The target is a DUF6894 domain-containing protein from Methylobacterium, and the sequence here may be just one domain of it.

Target sequence: MRSRRLSIGAVMPRYFFHVFDSDACHDHEGKELPNWQAAQVVAILHMGTILQNNAAEISVGDDWHMDVMNETGILLFRLDFSIVRSAILDQISNKYIYLDSNNKDL

Its site combines a partly hydrophobic helical surface with neighboring loop and strand residues, several of them charged. The binder is a nanobody.

Starting design: QVQLQESGGGLVQAGGSLRLSCVASGRDADVPSVVWFRQAPGKERKFVAAIFDGTLSYAESVKGRFTISRDNAKNTVHLQMNSLKPEDTAVYYCHSFNFDSGDDYWGKGTQVTVSS

Folding the sequences together gives this model.
């Protein structure tokens, strides 16, 4: 098997940052970055901005991800974000719903 | 179209300081995120520091020595480099990002040489 390595002076690769929350936001233009490690840094920075800007709107149980792809459409890595409900939180929520339903019977 | 230009490079002795500037110019020059990369001879460009929508990030090798900031013009980002070492010798490039518009731009680079 032959693999190609980037050499000094090679054309700078382009990376695409697709965000999938409630909607898919496809990155059609991409960004020129020197390597996938640089793309990882940019992806993390971008994810941080999205989280910071939407902190009041993100809810327990939400998840979404960002796909970083190269020019040929190969997925290089994925950043996942999720807020997982604990069993204790579910128990608390169900208790309040149950109490409200029983109050109407009285 | 936006153009980026780095300046402030030069020759400095180890332990010295330099201040790099990345100036954005052109129509509708609004570059909310800027990343500094550097390229040593024979090496790939590597991340140095970023100002990303007001948030600052640094490569471990420069933490405590380099400071990135944005000035009042909003079109200029600075990289203050203190306690310089020979291994900081590289061409320094700024790269701008706007994820809303999808635009990205590279500067032409500025040489920094740190002598022992």
């Amino acid at each position: 098997m032959r693999s190609r390595r980037l050499s000094i002076g090679a054309v700078m690769p382009r990376y695409f940052f697709h965000v999938f929350d409630s909607d898919a936001c496809h990155d059609h233009e991409g960004k020129e970055l020197p390597n996938w490690q640089a793309a990882q840094v940019v992806a993390i920075l971008h994810m941080g901005t999205i989280l910071q800007n939407n902190a009041a709107e993100i809810s327990v149980g939400d998840d979404w991800h960002m796909d970083v792809m190269n020019e040929t459409g190969i997925l290089l890595f994925r950043l996942d974000f999720s807020i997982v409900r604990s069993a204790i939180l579910d128990q608390i929520s169900n208790k309040y719903i149950y109490l409200d339903s029983n109050n109407k019977d009285l | 179209q936006v153009q980026l230009q780095e300046s402030g490079g030069g020759l400095v002795q180890a332990g010295g300081s330099l201040r790099l500037s990345c100036v954005a110019s052109g129509r509708d020059a609004d570059v909310p995120s800027v990343v500094w990369f550097r390229q040593a001879p024979g090496k790939e460009r590597k991340f140095v520091a970023a100002i990303f929508d007001g948030t600052l990030s640094y490569a471990e090798s420069v933490k405590g020595r380099f400071t990135i900031s944005r000035d009042n013009a909003k079109n200029t980002v600075h990289l203050q480099m203190n306690s310089l070492k020979p291994e900081d010798t590289a061409v320094y490039y700024c790269h701008s990002f706007n994820f809303d518009s999808g635009d990205d731009y590279w500067g032409k680079g500025t040489q920094v040489t740190v002598s022992s």

All structures are modeled, and the effects on binding are estimates that no experiment has tested. Numbering is sequential along each chain, not by an antibody scheme. Each variant is compared with the working design, the best so far, and its swaps are discarded unless it takes over that role.

## Variant 1

What does F97Y, which adds a hydroxyl in CDR3, do?

It is predicted to strengthen binding and enters the working design. Phe97 lies against target Lys31, Leu33 and Val42, and tyrosine keeps all but Leu33. Binder Arg45 also loses a backbone hydrogen bond to target Asn35, and binder Phe99 leaves target Val42. These losses do not explain the gain.

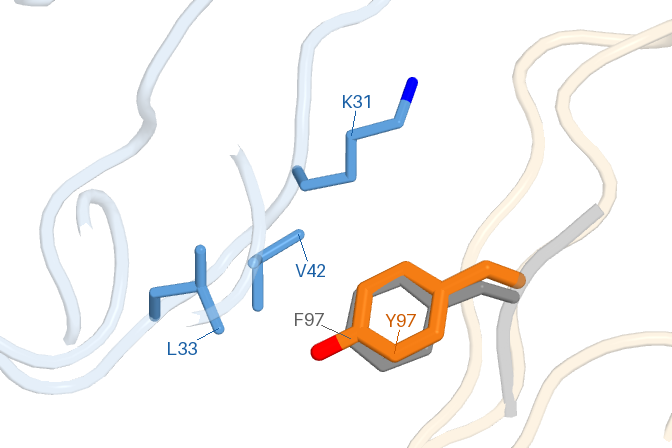
F97Y beside target Lys31, Leu33 and Val42, with the old side chain gray, the new one orange and target residues blue. The close-ups each come from a single predicted structure, whose polar contacts are dashed; some don't hold up in repeat predictions, and the text doesn't count them.

## Variant 2

How does T55Q in CDR2 fare alongside Y97D and F99P in CDR3?

The combination comes out far behind in the prediction, with no reliable placement. Thr55 hydrogen-bonds to target Gln52, while the two rings cover target Lys31, Val42 and His46. Removing them plausibly costs packing, but no swap is isolated.

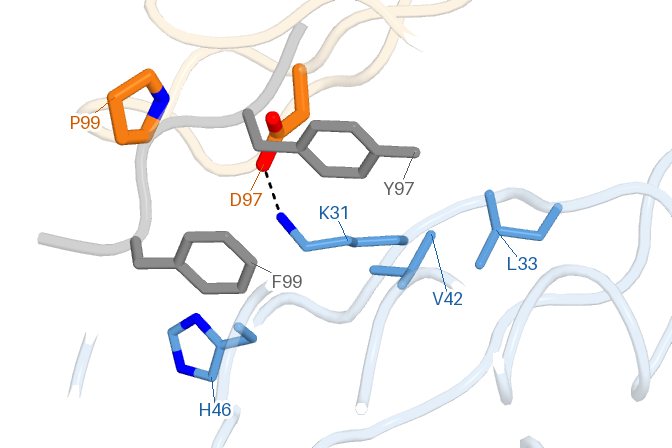
Y97D and F99P near target Lys31, Leu33, Val42 and His46.

## Variant 3

What happens when F52I replaces a CDR2 ring with a branched chain?

The swap is computed to be strongly unfavorable, leaving the complex uncertain. Phe52 rests on target Leu45 and His46. Isoleucine is also hydrophobic but may lack the breadth to cover both.

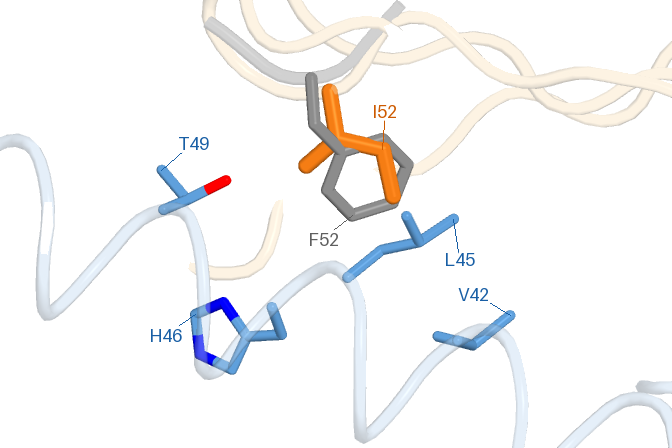
F52I with target Val42, Leu45, His46 and Thr49.

## Variant 4

Does L56I, an exchange of isomers in CDR2, matter?

It is predicted to weaken binding. Neither residue steadily touches the target, and binder Trp106 even gains contact with target Leu33, so the contacts offer no explanation.

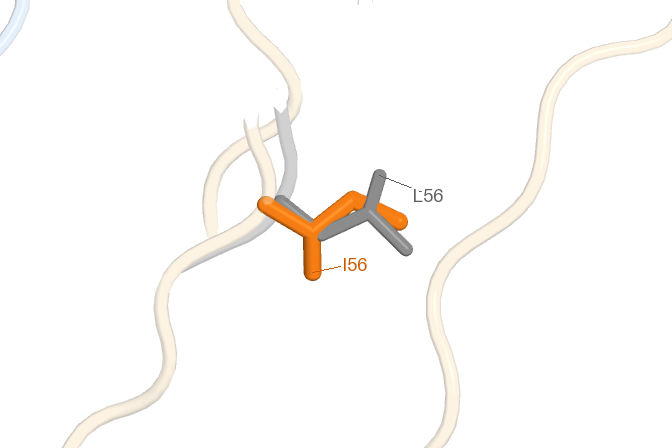
L56I, with no target residue close enough to draw.

## Variant 5

What follows from S57V in CDR2 with F99N and D103K in CDR3?

This variant is much less likely to bind, by the model, and has no dependable pose. Beforehand, Ser57 grazes target Leu45, Phe99 meets target Lys31 and His46, and Asp103 sits near the like-charged target Glu29. Losing the ring may outweigh any relief of repulsion, though the effects cannot be separated.

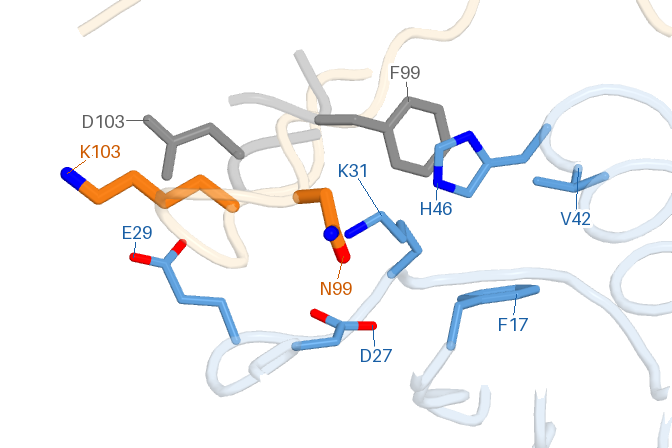
F99N and D103K laid onto the earlier pose, near target Glu29, Lys31 and His46.

## Variant 6

How does a positive charge in CDR3, through Y97R, suit the site?

It is predicted to be very damaging, and no clear binding arrangement emerges. Tyr97 packs against target Lys31 and Val42, so arginine would probably face both a like charge and a nonpolar surface.

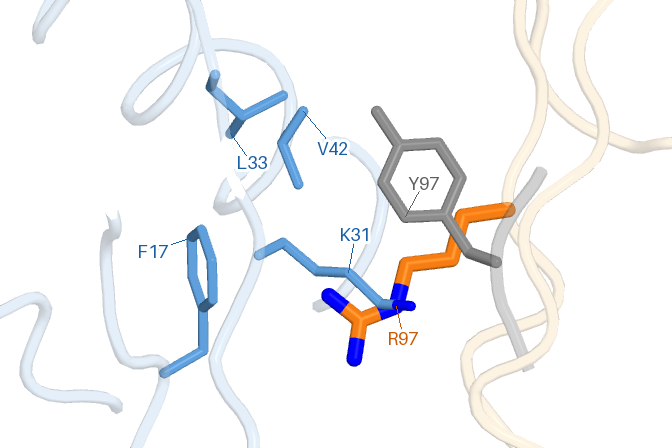
Y97R with target Phe17, Lys31, Leu33 and Val42.

## Variant 7

What if D53G removes a CDR2 side chain?

Binding is predicted to weaken sharply, and the nanobody cannot be placed with confidence. Asp53 touches target Thr49 and hydrogen-bonds to target Asn53. Glycine presumably gives up these contacts and may also loosen the loop.

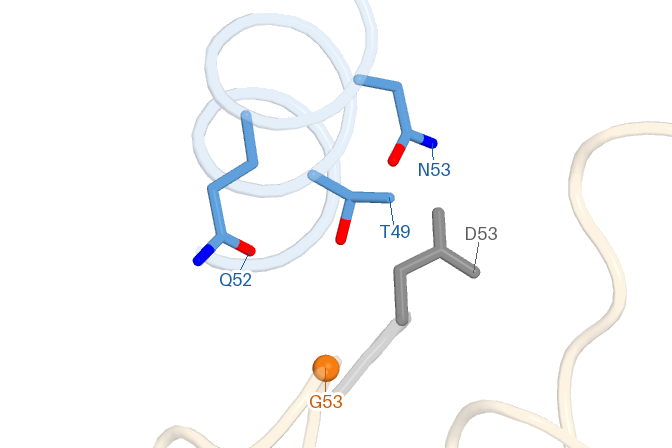
D53G near target Thr49, Gln52 and Asn53.

## Variant 8

How do D30N in CDR1, T55Q in CDR2 and Y97L in CDR3 fare together?

They come out ahead in the prediction, and all join the working design. Binder position 30 makes no steady contact either way. Gln55 keeps the hydrogen bond to target Gln52 and, being longer, also packs against it. Leu97 retains target Lys31 and Val42, showing that these contacts need no ring, while binder Phe99 gains target Phe17 and Val42. Closer packing is a plausible reason, but no single swap can be credited.

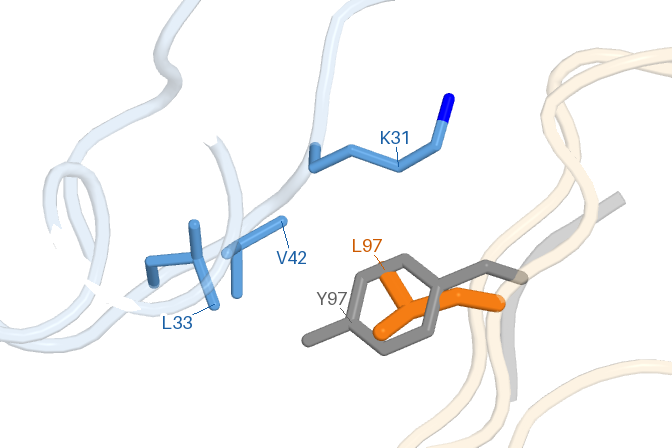
Y97L beside target Lys31, Leu33 and Val42.

## Variant 9

What does F52I do in this altered CDR2?

It is again computed to be unfavorable, though less severely. Ile52 keeps target Leu45 but trades target His46 for Thr49. Binder Asp53, His95 and Phe99 lose target Asn53, Leu33 and Phe17, respectively, and binder Asp103 nears the negative target Glu29. The ring may help seat the whole interface.

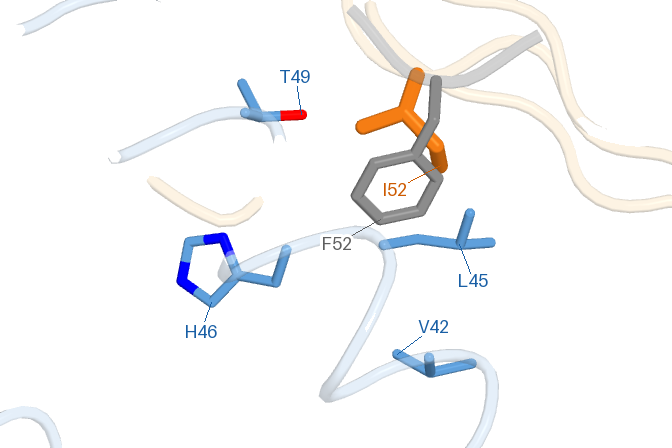
F52I among target Val42, Leu45, His46 and Thr49.

## Variant 10

What is the effect of adding a negative charge to CDR3 with N98D?

The swap is predicted to be tolerated, with essentially no change, and is not kept. Both residues only brush target Lys31, which may be why the charge matters little. Binder Asp103 approaches target Glu29 without an evident net cost.

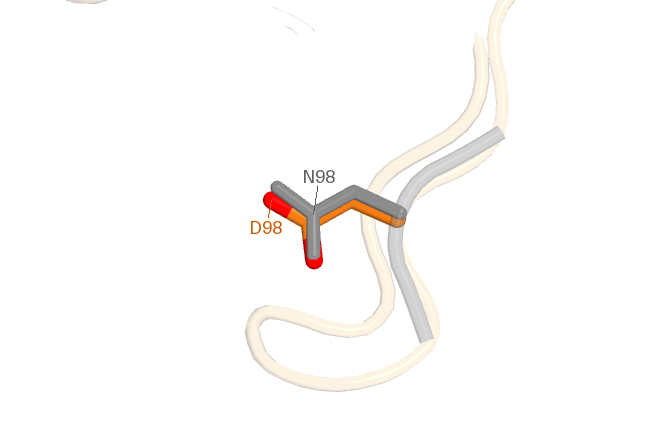
N98D, with no target residue within drawing range.

## Variant 11

How does F99H, exchanging one CDR3 ring for another, turn out?

It falls far behind in the prediction, without a trustworthy pose. Phe99 nestles among target Phe17, Lys31, Val42 and His46. Smaller, more polar histidine probably fills this largely nonpolar patch poorly.

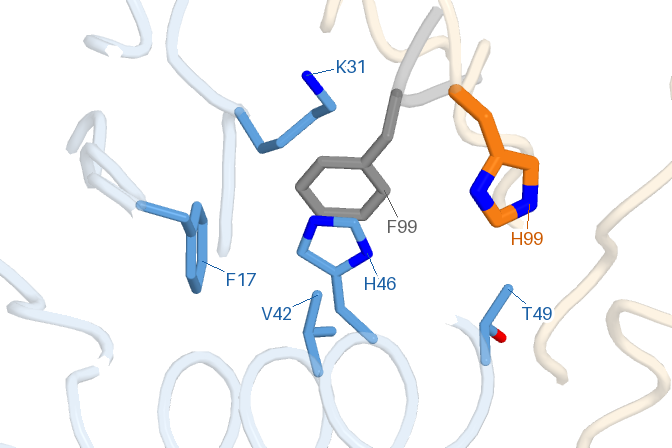
F99H laid onto the earlier pose, among target Phe17, Lys31, Val42 and His46.

## Variant 12

What happens when F52Q puts an amide in CDR2?

The result is computed to be highly unfavorable. Gln52 of the binder keeps target Leu45 and hydrogen-bonds to target Thr49, but loses target His46. Binder Asp53 loses target Thr49 and Asn53, binder Gln55 loses its hydrogen bond to target Gln52, and binder Asp103 nears target Glu29. The new bond apparently cannot repay that disruption.

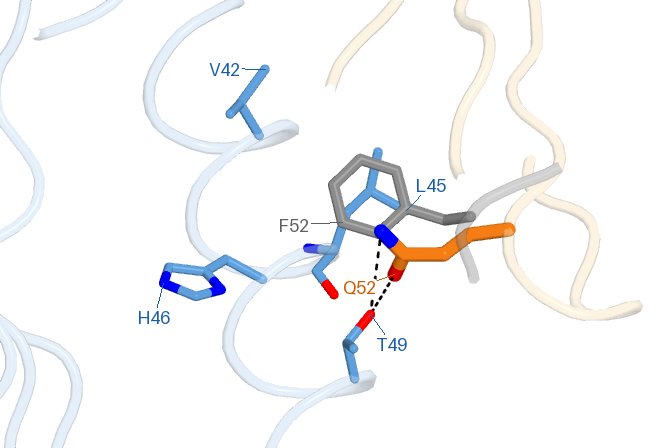
F52Q with target Val42, Leu45, His46 and Thr49.

## Variant 13

What comes of A50V in CDR2 with H95R and F99S in CDR3?

Together they are predicted to be severely damaging, and the binding geometry is unresolved. In the working design, Ala50 skims target Leu45 and His95 leans on target Leu33. Arginine may suit that leucine poorly, and serine is probably too small for binder Phe99's patch, but their shares are unknown.

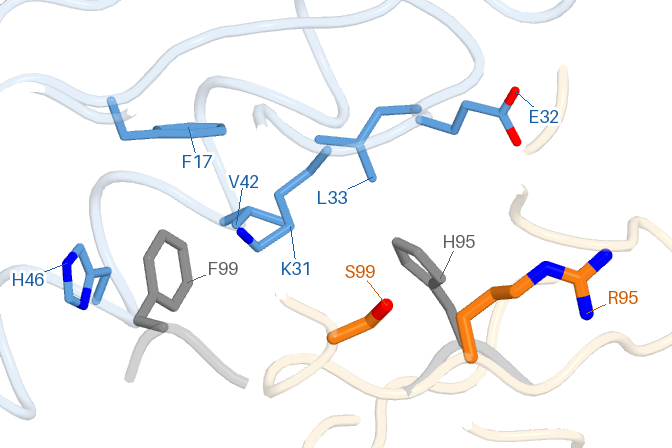
F99S and H95R laid onto the earlier pose, near target Phe17, Leu33 and Val42.

## Variant 14

What does lengthening a CDR3 acid by D104E do?

By the model, the variant is far less likely to bind, and its placement is doubtful. Asp104 forms a salt bridge with target Arg14, lies against target Lys31 and hydrogen-bonds to the backbone of target Glu32. Since the charge is unchanged, this network seems to depend on exact reach.

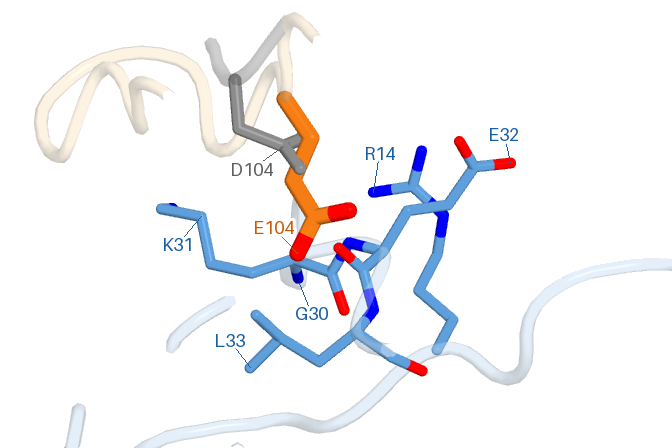
D104E laid onto the earlier pose, beside target Arg14, Lys31 and Glu32.

## Variant 15

How does Q55E in CDR2 combine with F99Y and D103G in CDR3?

The set is predicted to weaken binding greatly, yielding no convincing complex. It charges the partner of target Gln52, adds a hydroxyl near target Phe17 and Val42, and removes a side chain that scarcely reaches target Lys31. Burying the hydroxyl could be costly, but any of the swaps may contribute.

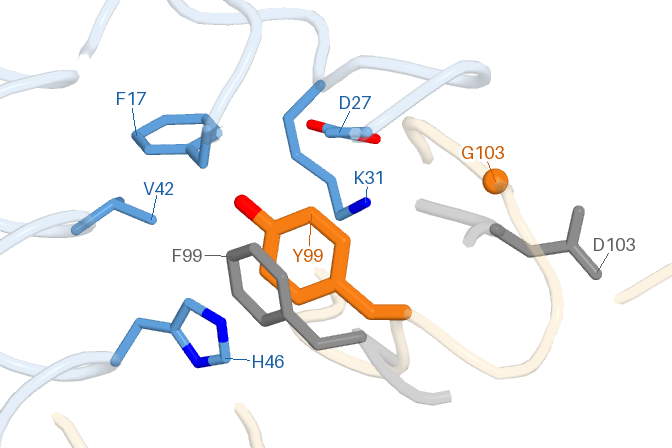
F99Y and D103G laid onto the earlier pose, near target Phe17, Lys31 and Val42.

## Variant 16

What if D104N neutralizes the CDR3 acid at the same length?

The variant comes out behind in the prediction. Asn104 keeps target Lys31 and the Glu32 backbone bond, and adds a bond to the backbone of target Gly30. However, the salt bridge to target Arg14 disappears, a likely cause of the decline. Binder His95 also loses target Leu33, and binder Gly102 its backbone bond to target Lys31.

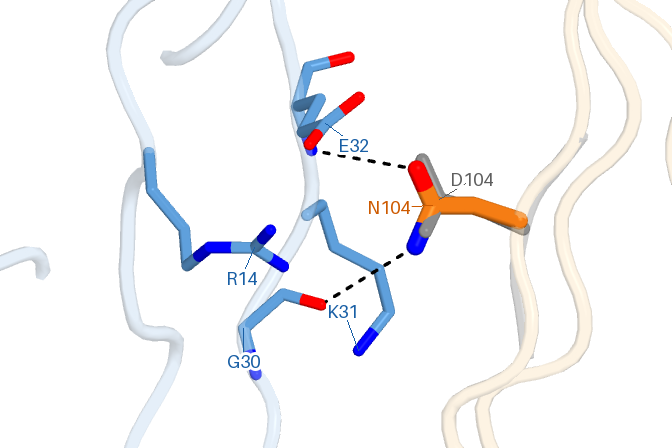
D104N with target Arg14, Gly30, Lys31 and Glu32.

## Variant 17

What do L97R, G102F and D104G, all in CDR3, do together?

They are computed to be very unfavorable, with no well-defined pose. All three original residues contact target Lys31. The swaps put a positive charge beside it, add bulk at a backbone hydrogen bond and remove the partner of target Arg14. Each is a plausible cause.

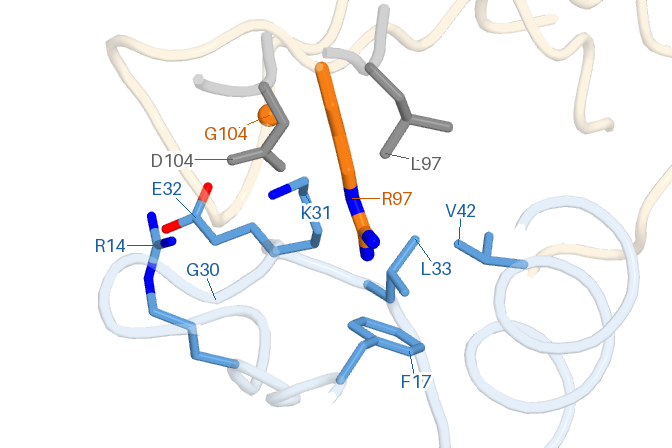
D104G and L97R laid onto the earlier pose, near target Arg14, Lys31 and Val42.

## Variant 18

Does S33N, a larger polar residue in CDR1, matter?

It is predicted to be advantageous and joins the working design. Neither serine nor asparagine steadily touches the target, so the contacts leave this gain unexplained.

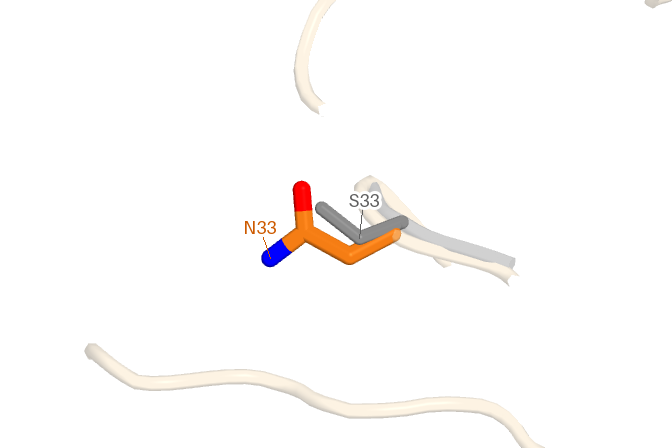
S33N, with no target residue near enough to show.

## Variant 19

How do F52P and D53V in CDR2 fare with F99V in CDR3?

They come out far behind in the prediction, lacking a credible placement. The swaps remove both rings that meet target His46, plus the side chain bonded to target Asn53. Earlier single swaps suggest that each position is sensitive, though none is isolated here.

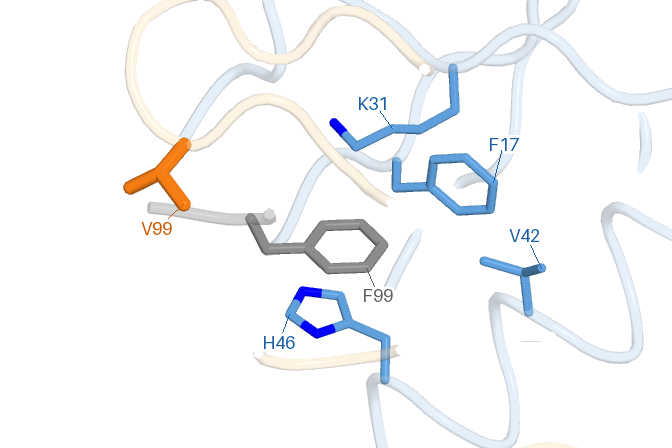
F99V laid onto the earlier pose, among target Phe17, Lys31, Val42 and His46.

## What the predictions favor

The best design carries D30N, S33N, T55Q and F97L. It comes out far ahead of the start in the prediction, with a moderately confident interface.

Final design: QVQLQESGGGLVQAGGSLRLSCVASGRDANVPNVVWFRQAPGKERKFVAAIFDGQLSYAESVKGRFTISRDNAKNTVHLQMNSLKPEDTAVYYCHSLNFDSGDDYWGKGTQVTVSS

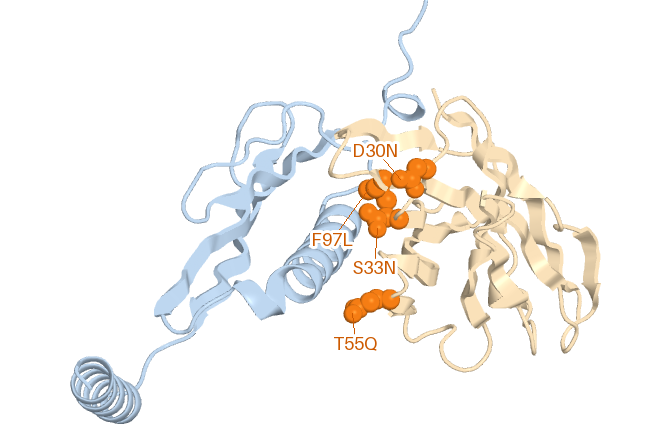
The final complex, with the target pale blue, the binder pale orange and side chains that differ from the start as orange spheres.

The predictions favor phenylalanine at binder position 52, against target Leu45 and His46, and at binder position 99, against target Phe17, Lys31, Val42 and His46. Binder position 97 suits an uncharged packing residue such as leucine or tyrosine. The binder's framework residues Phe37, Phe47 and Trp106 add packing around target Pro34, Ala38 and Val41, though no variant tests them.

Among polar contacts, the model favors binder Asp104, whose charge and length both appear to suit target Arg14, and binder Asp53 opposite target Asn53. Binder Gln55 fits target Gln52, although its own benefit is not isolated. The predictions argue against replacing either phenylalanine at binder positions 52 and 99, putting charge at 97, removing the side chain at 53, or lengthening or neutralizing the acid at 104.